# Shaping a nanobody interface against a MIP18 family-like domain-containing protein

The nanobody covers a surface of the MIP18 family-like domain-containing protein where a proline-bearing loop meets helices and loops from near the C-terminus. This patch combines nonpolar side chains, glutamates and exposed backbone.

Target sequence: MAGTPEQPAVTTEVAPDATVKPEDVIEVLRQCFDPEIPVNIIDLGLVYDIAIKPARVDVKMTLTALGCPMAADVMADVRDHLLTLPGIADAGVDIVYEPVWTPERMSEEARWELGMV

Starting nanobody: EVQLQASGGGLVQAGGSLRLSCAASGSIPNIYAMAWYRQSPGKERELVAKSLPFLTIYADSVKGRFTISNDAAKNTVDLQMNSLKPEDTAVYYCNAKLFRIPRGKVQQYEVWGQGTQVTVSS

Structure prediction before any mutation:
Amino acid sequence: MAGTPEQPAVTTEVAPDATVKPEDVIEVLRQCFDPEIPVNIIDLGLVYDIAIKPARVDVKMTLTALGCPMAADVMADVRDHLLTLPGIADAGVDIVYEPVWTPERMSEEARWELGMV
Amino acid sequence: EVQLQASGGGLVQAGGSLRLSCAASGSIPNIYAMAWYRQSPGKERELVAKSLPFLTIYADSVKGRFTISNDAAKNTVDLQMNSLKPEDTAVYYCNAKLFRIPRGKVQQYEVWGQGTQVTVSS
């Protein structure tokens, strides 16, 4: 492919009085992994949106396959990691299938690691 | 421990076909990729085809002629090689990439099979 496209950015919305920064949320999410692929959900491009409120973080994300039997486990793991952020009392994870995930959403590093480039 | 057994090589005339097979055996945790590589004399080993859960990758030189397929129930990956050319002559190796997540840390490694010779005569 001519020219390497950049990974699509995660859409973030931050409430005016939120104390948690998007960078801190993203770093926590880099500790969460896909159950079939040894790459974190940020580098796989599975996270679509992050909404940050004063004591709550909501994440909208997808999975690489419809009807994944591990979906509930992934959601619980993501929620547990989000709850480690200082000042966060609650977190939500919404699994969506629109837009459809494609391998082009993966970071350059993930593509390299999987031998796609 | 995982072991890979490659088979199916041989001598074939240009324009012919061969099917290579690679079987994984042993303690097989999470295989996330299986692939075929080849090496000609005096050249470095190169990727021919790679099967990932969501994507299949082919070297440009083999696209449209070679097809990789896997059978998860048998832990095998096959390479169907059609329209063979003399430049496809090489030792073909199968490869598997595996991972484990002990105590939350990802550990990755790969295993190589023995090569199988493919010779394409003019």

Numbering runs sequentially along each chain and follows no antibody scheme. All structures and binding changes described here are computational predictions, not observations. Each trial mutates the reference, meaning the best design so far, and is compared with it.

## 1. Lys50Trp+Phe54Trp

Two CDR2 residues become tryptophan. Lys50 hydrogen-bonds to the backbone of target Leu114, while Phe54 sits among target Ile37, Trp101, Pro103, Met106, Leu114 and Met116. The pair is predicted to be a large loss for binding, so the starting design remains the reference. The mutant cannot be placed reliably on the target. The bulky indoles may not fit, though neither can be blamed individually.

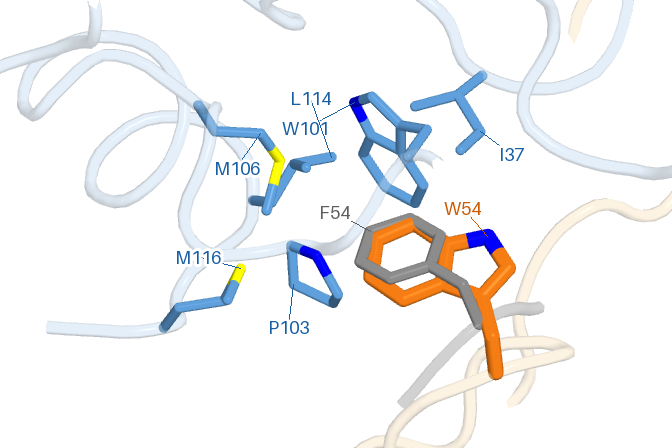
Phe54Trp among target Ile37, Trp101, Met106 and Met116, with the old side chain gray, the new one orange and target residues blue. Only one of the repeated predictions is pictured each time, with dashes for its possible hydrogen bonds; some don't hold up in repeat predictions, and the text doesn't count them.

## 2. Phe99Arg

Arginine replaces Phe99 of CDR3, which rests on target Glu36 and Pro38. The model suggests that this greatly hinders recognition of the target. No dependable binding geometry emerges. Although a neighbouring glutamate might seem to invite a positive charge, this spot probably needs a flat, nonpolar face.

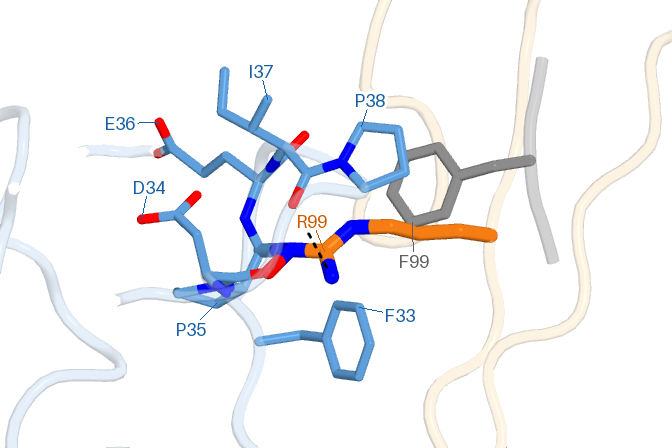
Phe99Arg beside the target loop from Phe33 to Pro38.

## 3. Gln108Lys

Gln108 of CDR3 lies against target Pro38 and hydrogen-bonds to target Glu113. With lysine in its place, the complex is expected to form more readily, and the mutant becomes the reference. Lys108 stays against the proline, adds a hydrogen bond to its backbone and forms a salt bridge with the glutamate. A flexible hydrocarbon stem ending in a positive charge plausibly suits both neighbours.

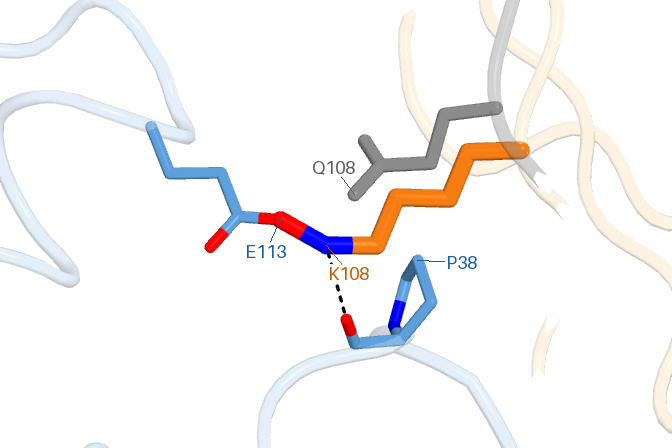
Gln108Lys with target Pro38 and Glu113.

## 4. Leu52Tyr+Leu55Met

Both mutations fall in CDR2, where Leu52 only grazes target Leu114 and Met116, and Leu55 leans on the latter. Together they are a predicted gain for binding and are carried forward.

Tyr52 hydrogen-bonds to the backbone of target Leu114, and both new side chains lie against target Met116. Binder Lys50 shifts its hydrogen bond to the backbone of target Gly115, and binder Ile101 settles on target Phe33. Meanwhile, binder Phe54 and Ile57 lose their packing against target Leu114 and Met116, respectively. Tyrosine's reach and hydroxyl offer a likely explanation, but methionine may contribute.

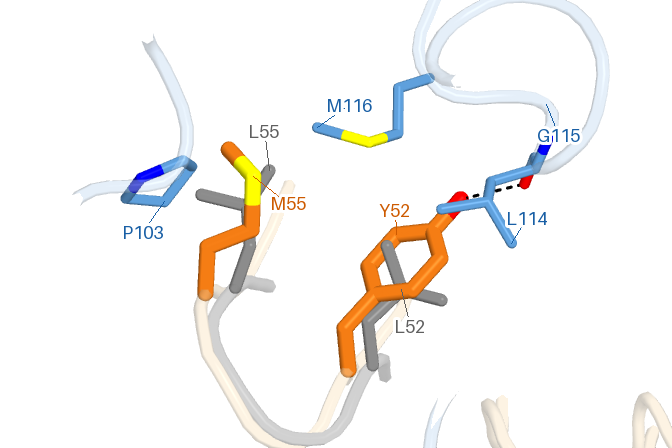
Leu52Tyr+Leu55Met with target Pro103, Leu114, Gly115 and Met116.

## 5. Ile28Gly+Asn30Lys+Ile57Leu+Tyr109Ser

Of the residues replaced, Asn30 of CDR1 brushes target Pro35, while Ile28 (CDR1), Ile57 (CDR2) and Tyr109 (CDR3) make no lasting contact. The model suggests that the combination enhances recognition, and all four mutations enter the reference.

Lys30 hydrogen-bonds to the backbone of target Pro35, Leu57 skims target Met116, and Gly28 and Ser109 remain unengaged. Binder Tyr52 gains packing against target Leu114, while binder Lys50 loses its backbone bond. The longer side chain at position 30 may help anchor CDR1, although its effect is not isolated.

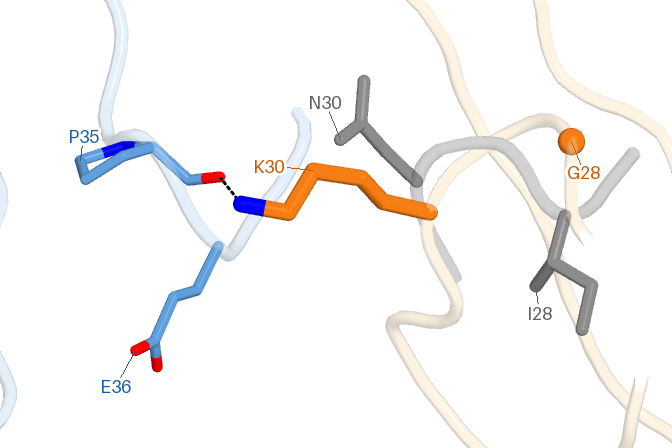
Asn30Lys+Ile28Gly with target Pro35 and Glu36.

## 6. Ile31Val+Lys50Leu+Leu57Gly+Gly104Ser

Binder Ile31 has no stable contact, and the others touch the target only lightly: Lys50 at Leu114 and Gly115, Leu57 at Met116, and Gly104 at Phe33. After these mutations, the complex is expected to form far less readily, and they are discarded.

Val31 and Gly57 are unengaged, Leu50 grazes target Gly115, and Ser104 grazes target Gln31. Binder Lys30 even gains a salt bridge to target Glu36, so the contacts do not explain the loss.

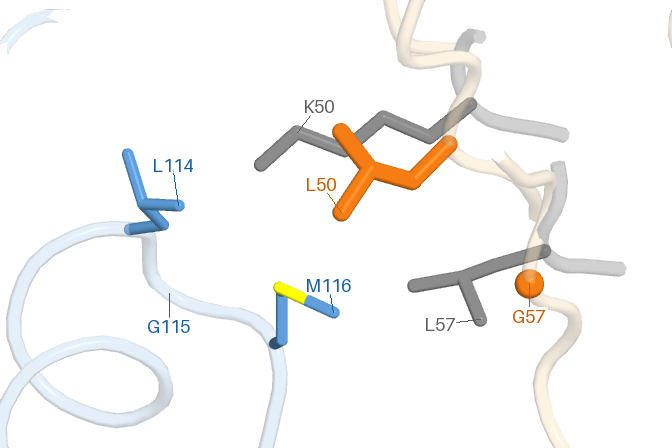
Lys50Leu+Leu57Gly with target Leu114, Gly115 and Met116.

## 7. Phe99Tyr

This mutation adds a hydroxyl to the CDR3 ring that covers target Glu36 and Pro38. It is a computed loss for binding, and phenylalanine stays. Tyr99 retains contact with target Pro38 and hydrogen-bonds to the backbone of target Pro35, but no longer lies against the glutamate. The new bond may not repay the lost packing and the cost of stripping water from the hydroxyl.

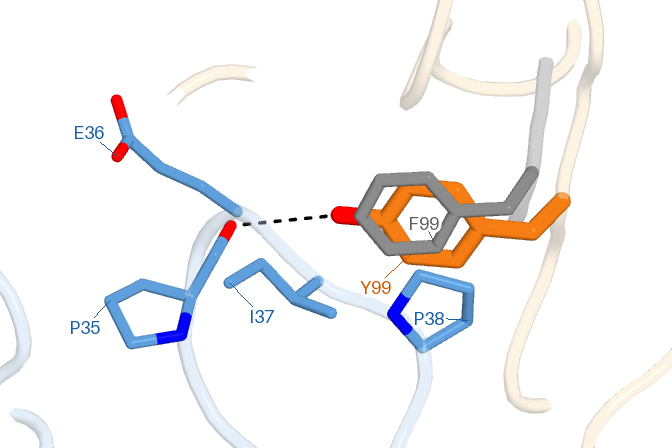
Phe99Tyr beside target Pro35 to Pro38.

## 8. Lys30Asn+Tyr52Leu+Leu57Ile+Gln107Arg

Three reversions accompany a mutation of Gln107, an unengaged CDR3 residue. In the reference, Lys30 bonds to the backbone of target Pro35, and Leu57 skims target Met116. Tyr52 bonds to the target backbone at Leu114 and Gly115 while resting on target Leu114 and Met116. The model suggests that the set hinders recognition, so the reference stands.

Asn30 and Leu52 make only glancing contacts, Ile57 rests on target Met116, and Arg107 finds no partner. Binder Lys108 also loses the bond it now makes to the backbone of target Glu113. The missing backbone hydrogen bonds are a plausible cause.

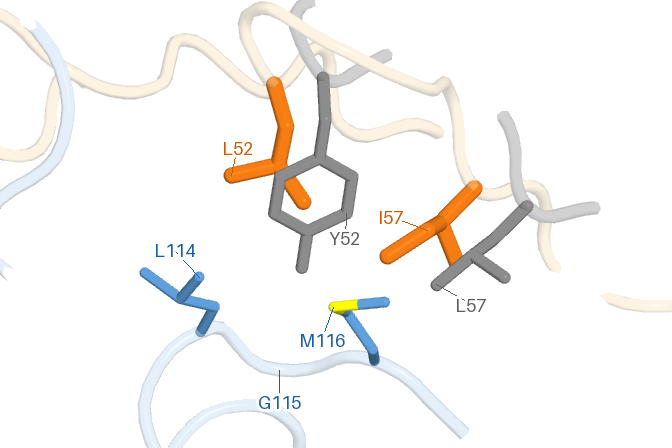
Tyr52Leu+Leu57Ile with target Leu114, Gly115 and Met116.

## 9. Tyr32Ala+Lys50Leu+Tyr52Val+Phe99Tyr

Tyr32 of CDR1 spans target Pro38 and Leu114. It changes along with the lightly engaged Lys50, Tyr52 on target Leu114 to Met116, and Phe99 on target Glu36 and Pro38. The complex is predicted to form far less readily, and the set is dropped. The model finds no convincing placement, perhaps because removing two aromatic rings strips away too much contact surface.

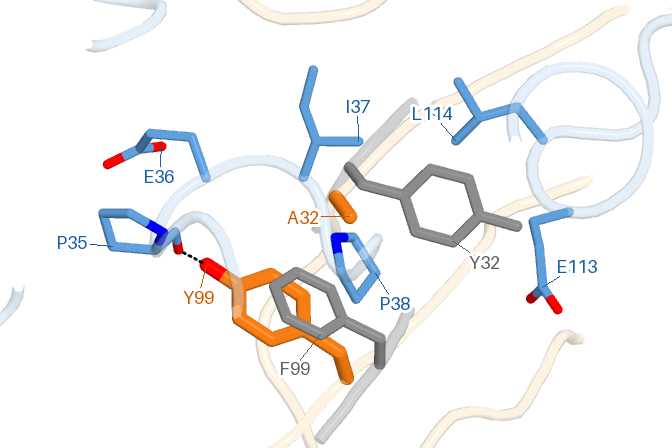
Phe99Tyr+Tyr32Ala with target Pro35 to Pro38, Glu113 and Leu114.

## 10. Ile101Val

Ile101 of CDR3, which lies against target Phe33, is shortened by one carbon. This is a predicted loss for binding, and isoleucine is retained. Val101 still meets the same ring, so the contacts alone offer no explanation. The smaller side chain may simply cover it less fully.

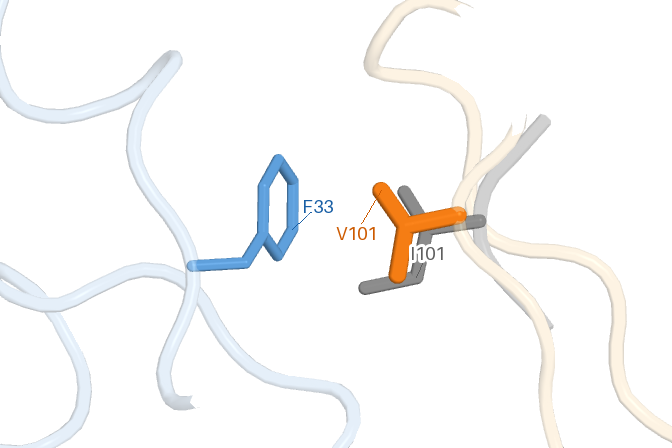
Ile101Val with target Phe33.

## 11. Ile31Val+Ile101Val

The same shortening opposite target Phe33 is paired with one at the unengaged Ile31 of CDR1. The model suggests that the pair hinders recognition, and neither mutation is kept. Val101 holds its contact, Val31 brushes target Glu36, and binder Lys30 gains packing against that glutamate. These additions apparently fail to offset the smaller residue at position 101.

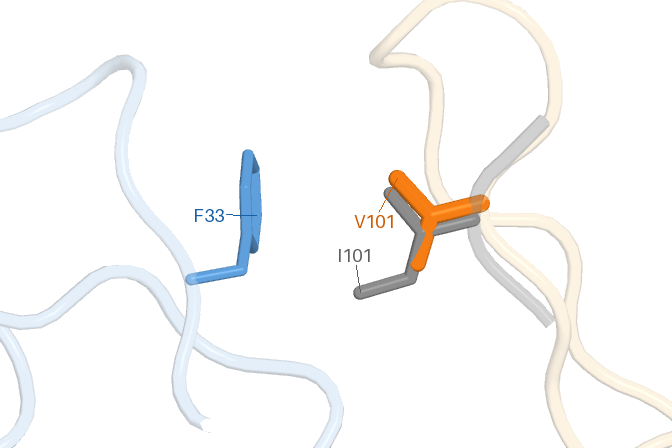
Ile101Val in the double mutant, with target Phe33.

## 12. Lys30Leu+Tyr32Leu

Leucines replace two CDR1 residues: Lys30, bonded to the backbone of target Pro35, and Tyr32, resting on target Pro38 and Leu114. The complex is expected to form much less readily, leaving the reference unchanged. No trustworthy arrangement is found. A leucine side chain offers neither a hydrogen-bond donor nor an aromatic face, and either lack could matter.

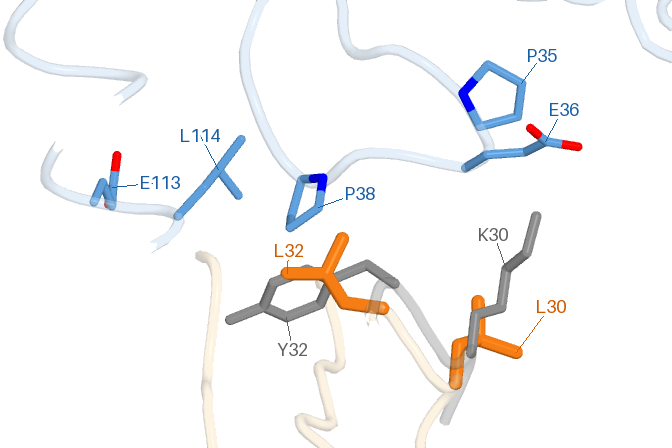
Tyr32Leu+Lys30Leu with target Pro35, Glu36, Pro38, Glu113 and Leu114.

## 13. Lys30His+Tyr32Phe+Phe99Val+Gly104Asn

The same CDR1 residues, facing target Pro35, Pro38 and Leu114, change together with Phe99, on target Glu36 and Pro38, and Gly104, near target Phe33. The result is a large computed loss for binding and is set aside.

His30 lies against target Glu36 without the backbone bond, Phe32 preserves the tyrosine's contacts, and Val99 reaches only target Pro38. Asn104 meets target Phe33 and hydrogen-bonds to target His81 and the backbone of target Gln31. The losses at positions 30 and 99 may outweigh these additions.

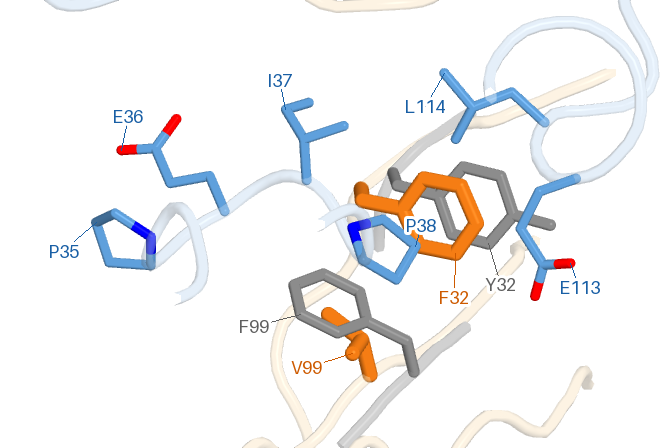
Tyr32Phe+Phe99Val with target Pro35 to Pro38, Glu113 and Leu114.

## 14. Ile31Val+Tyr52Phe+Leu57Ser+Lys108Arg

Tyr52 bonds to the target backbone at Leu114 and Gly115, as Lys108 does at Glu113. Leu57 skims target Met116, and Ile31 is unengaged. The model suggests that mutating all four strongly hinders recognition, so the reference holds.

Phe52 keeps its packing but loses its hydrogen bonds, while Val31 and Ser57 have no stable partners. Arg108 bonds to the backbone of target Pro38 and forms a salt bridge with target Glu113. The missing tyrosine hydroxyl is a reasonable suspect, though it is not tested alone.

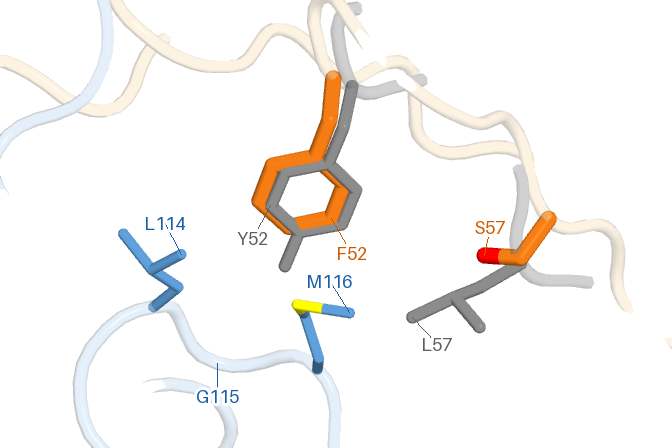
Tyr52Phe+Leu57Ser with target Leu114, Gly115 and Met116.

## 15. Phe99Tyr+Ile101Leu

Two conservative CDR3 mutations alter Phe99, on target Glu36 and Pro38, and Ile101, on target Phe33. The complex is predicted to form far less readily, and both are rejected. Tyr99 again trades glutamate packing for a backbone bond to target Pro35, while Leu101 still meets the target ring. Since Phe99Tyr alone costs less, leucine's different branching probably adds a penalty.

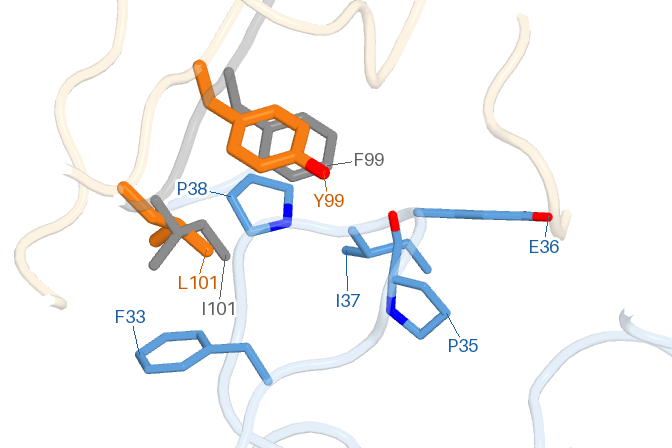
Phe99Tyr+Ile101Leu with target Phe33 and Pro35 to Pro38.

## 16. Phe99Thr

A small, polar residue replaces the ring covering target Glu36 and Pro38. This is a large predicted loss for binding and is not adopted. Thr99 contacts only the proline. Binder Pro53 gains contact with target Ile37, but binder Lys30 loses its bond to target Pro35. Threonine seems too short to cover the loop, which may also unsettle CDR1.

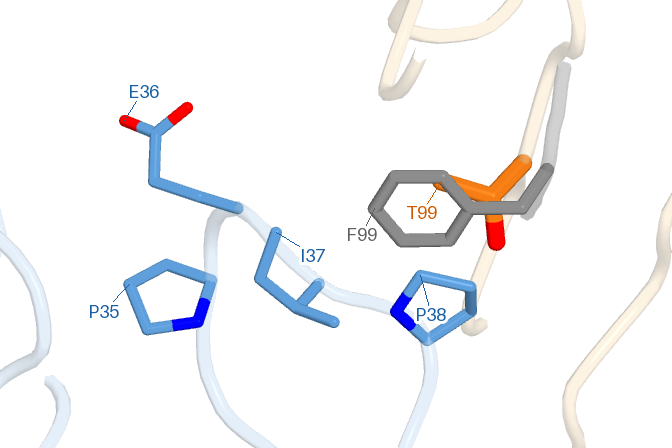
Phe99Thr beside target Pro35 to Pro38.

## 17. Pro29Gly+Tyr52Leu+Val106Ala+Lys108Pro

Pro29 of CDR1 is unengaged, whereas Tyr52 holds target Leu114 to Met116, Val106 of CDR3 rests on target Phe33 and Pro38, and Lys108 bonds to target Glu113. The model suggests that these mutations severely hinder recognition, and none is kept. Leu52 only brushes target Leu114 and Met116, and the other new residues make no lasting contact. Weakening CDR2 and CDR3 contacts together probably accounts for the result.

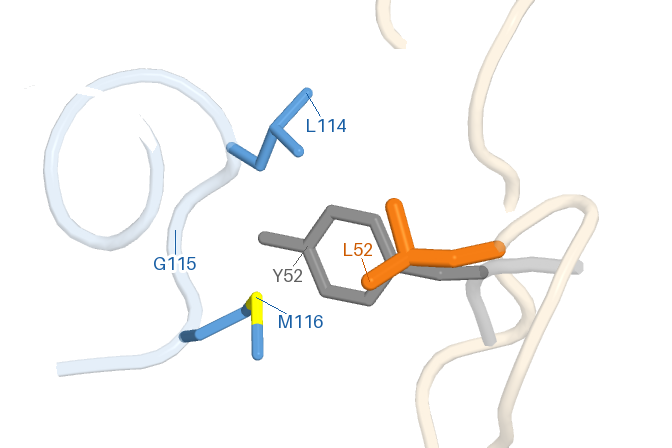
Tyr52Leu with target Leu114, Gly115 and Met116.

## The resulting design and what the target favors

The best design is the reference established in trial 5, carrying Ile28Gly+Asn30Lys+Leu52Tyr+Leu55Met+Ile57Leu+Gln108Lys+Tyr109Ser. It is predicted to bind far better than the starting nanobody, with moderate confidence in the modelled interface.

Final nanobody: EVQLQASGGGLVQAGGSLRLSCAASGSGPKIYAMAWYRQSPGKERELVAKSYPFMTLYADSVKGRFTISNDAAKNTVDLQMNSLKPEDTAVYYCNAKLFRIPRGKVQKSEVWGQGTQVTVSS

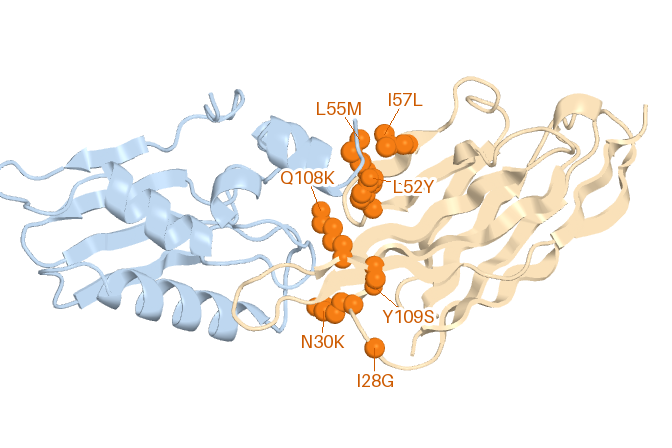
The final complex, with the target pale blue, the binder pale orange and side chains that differ from the start as orange spheres.

The predictions favor a binder with an aromatic centre. Phe54 occupies the target's nonpolar cluster, Tyr32 spans target Pro38 and Leu114, and Phe99 covers target Glu36 and Pro38. Around them, binder Ile101 and Val106 meet target Phe33, and binder Met55 meets target Met116. The favored design also reaches the target backbone through long hydrogen-bond donors, Lys30, Tyr52 and Lys108. Single mutations support the choices at positions 99, 101 and 108, while the others rest on combined mutations and modelled contacts.

The predictions argue against charged, small or hydroxyl-bearing residues at position 99, and against shortening or rebranching Ile101. Less directly, they discourage paired tryptophans at 50 and 54, loss of the ring at 32 and loss of the hydroxyl at 52. They favor added polar contacts where the close nonpolar fit and the main backbone bonds are preserved.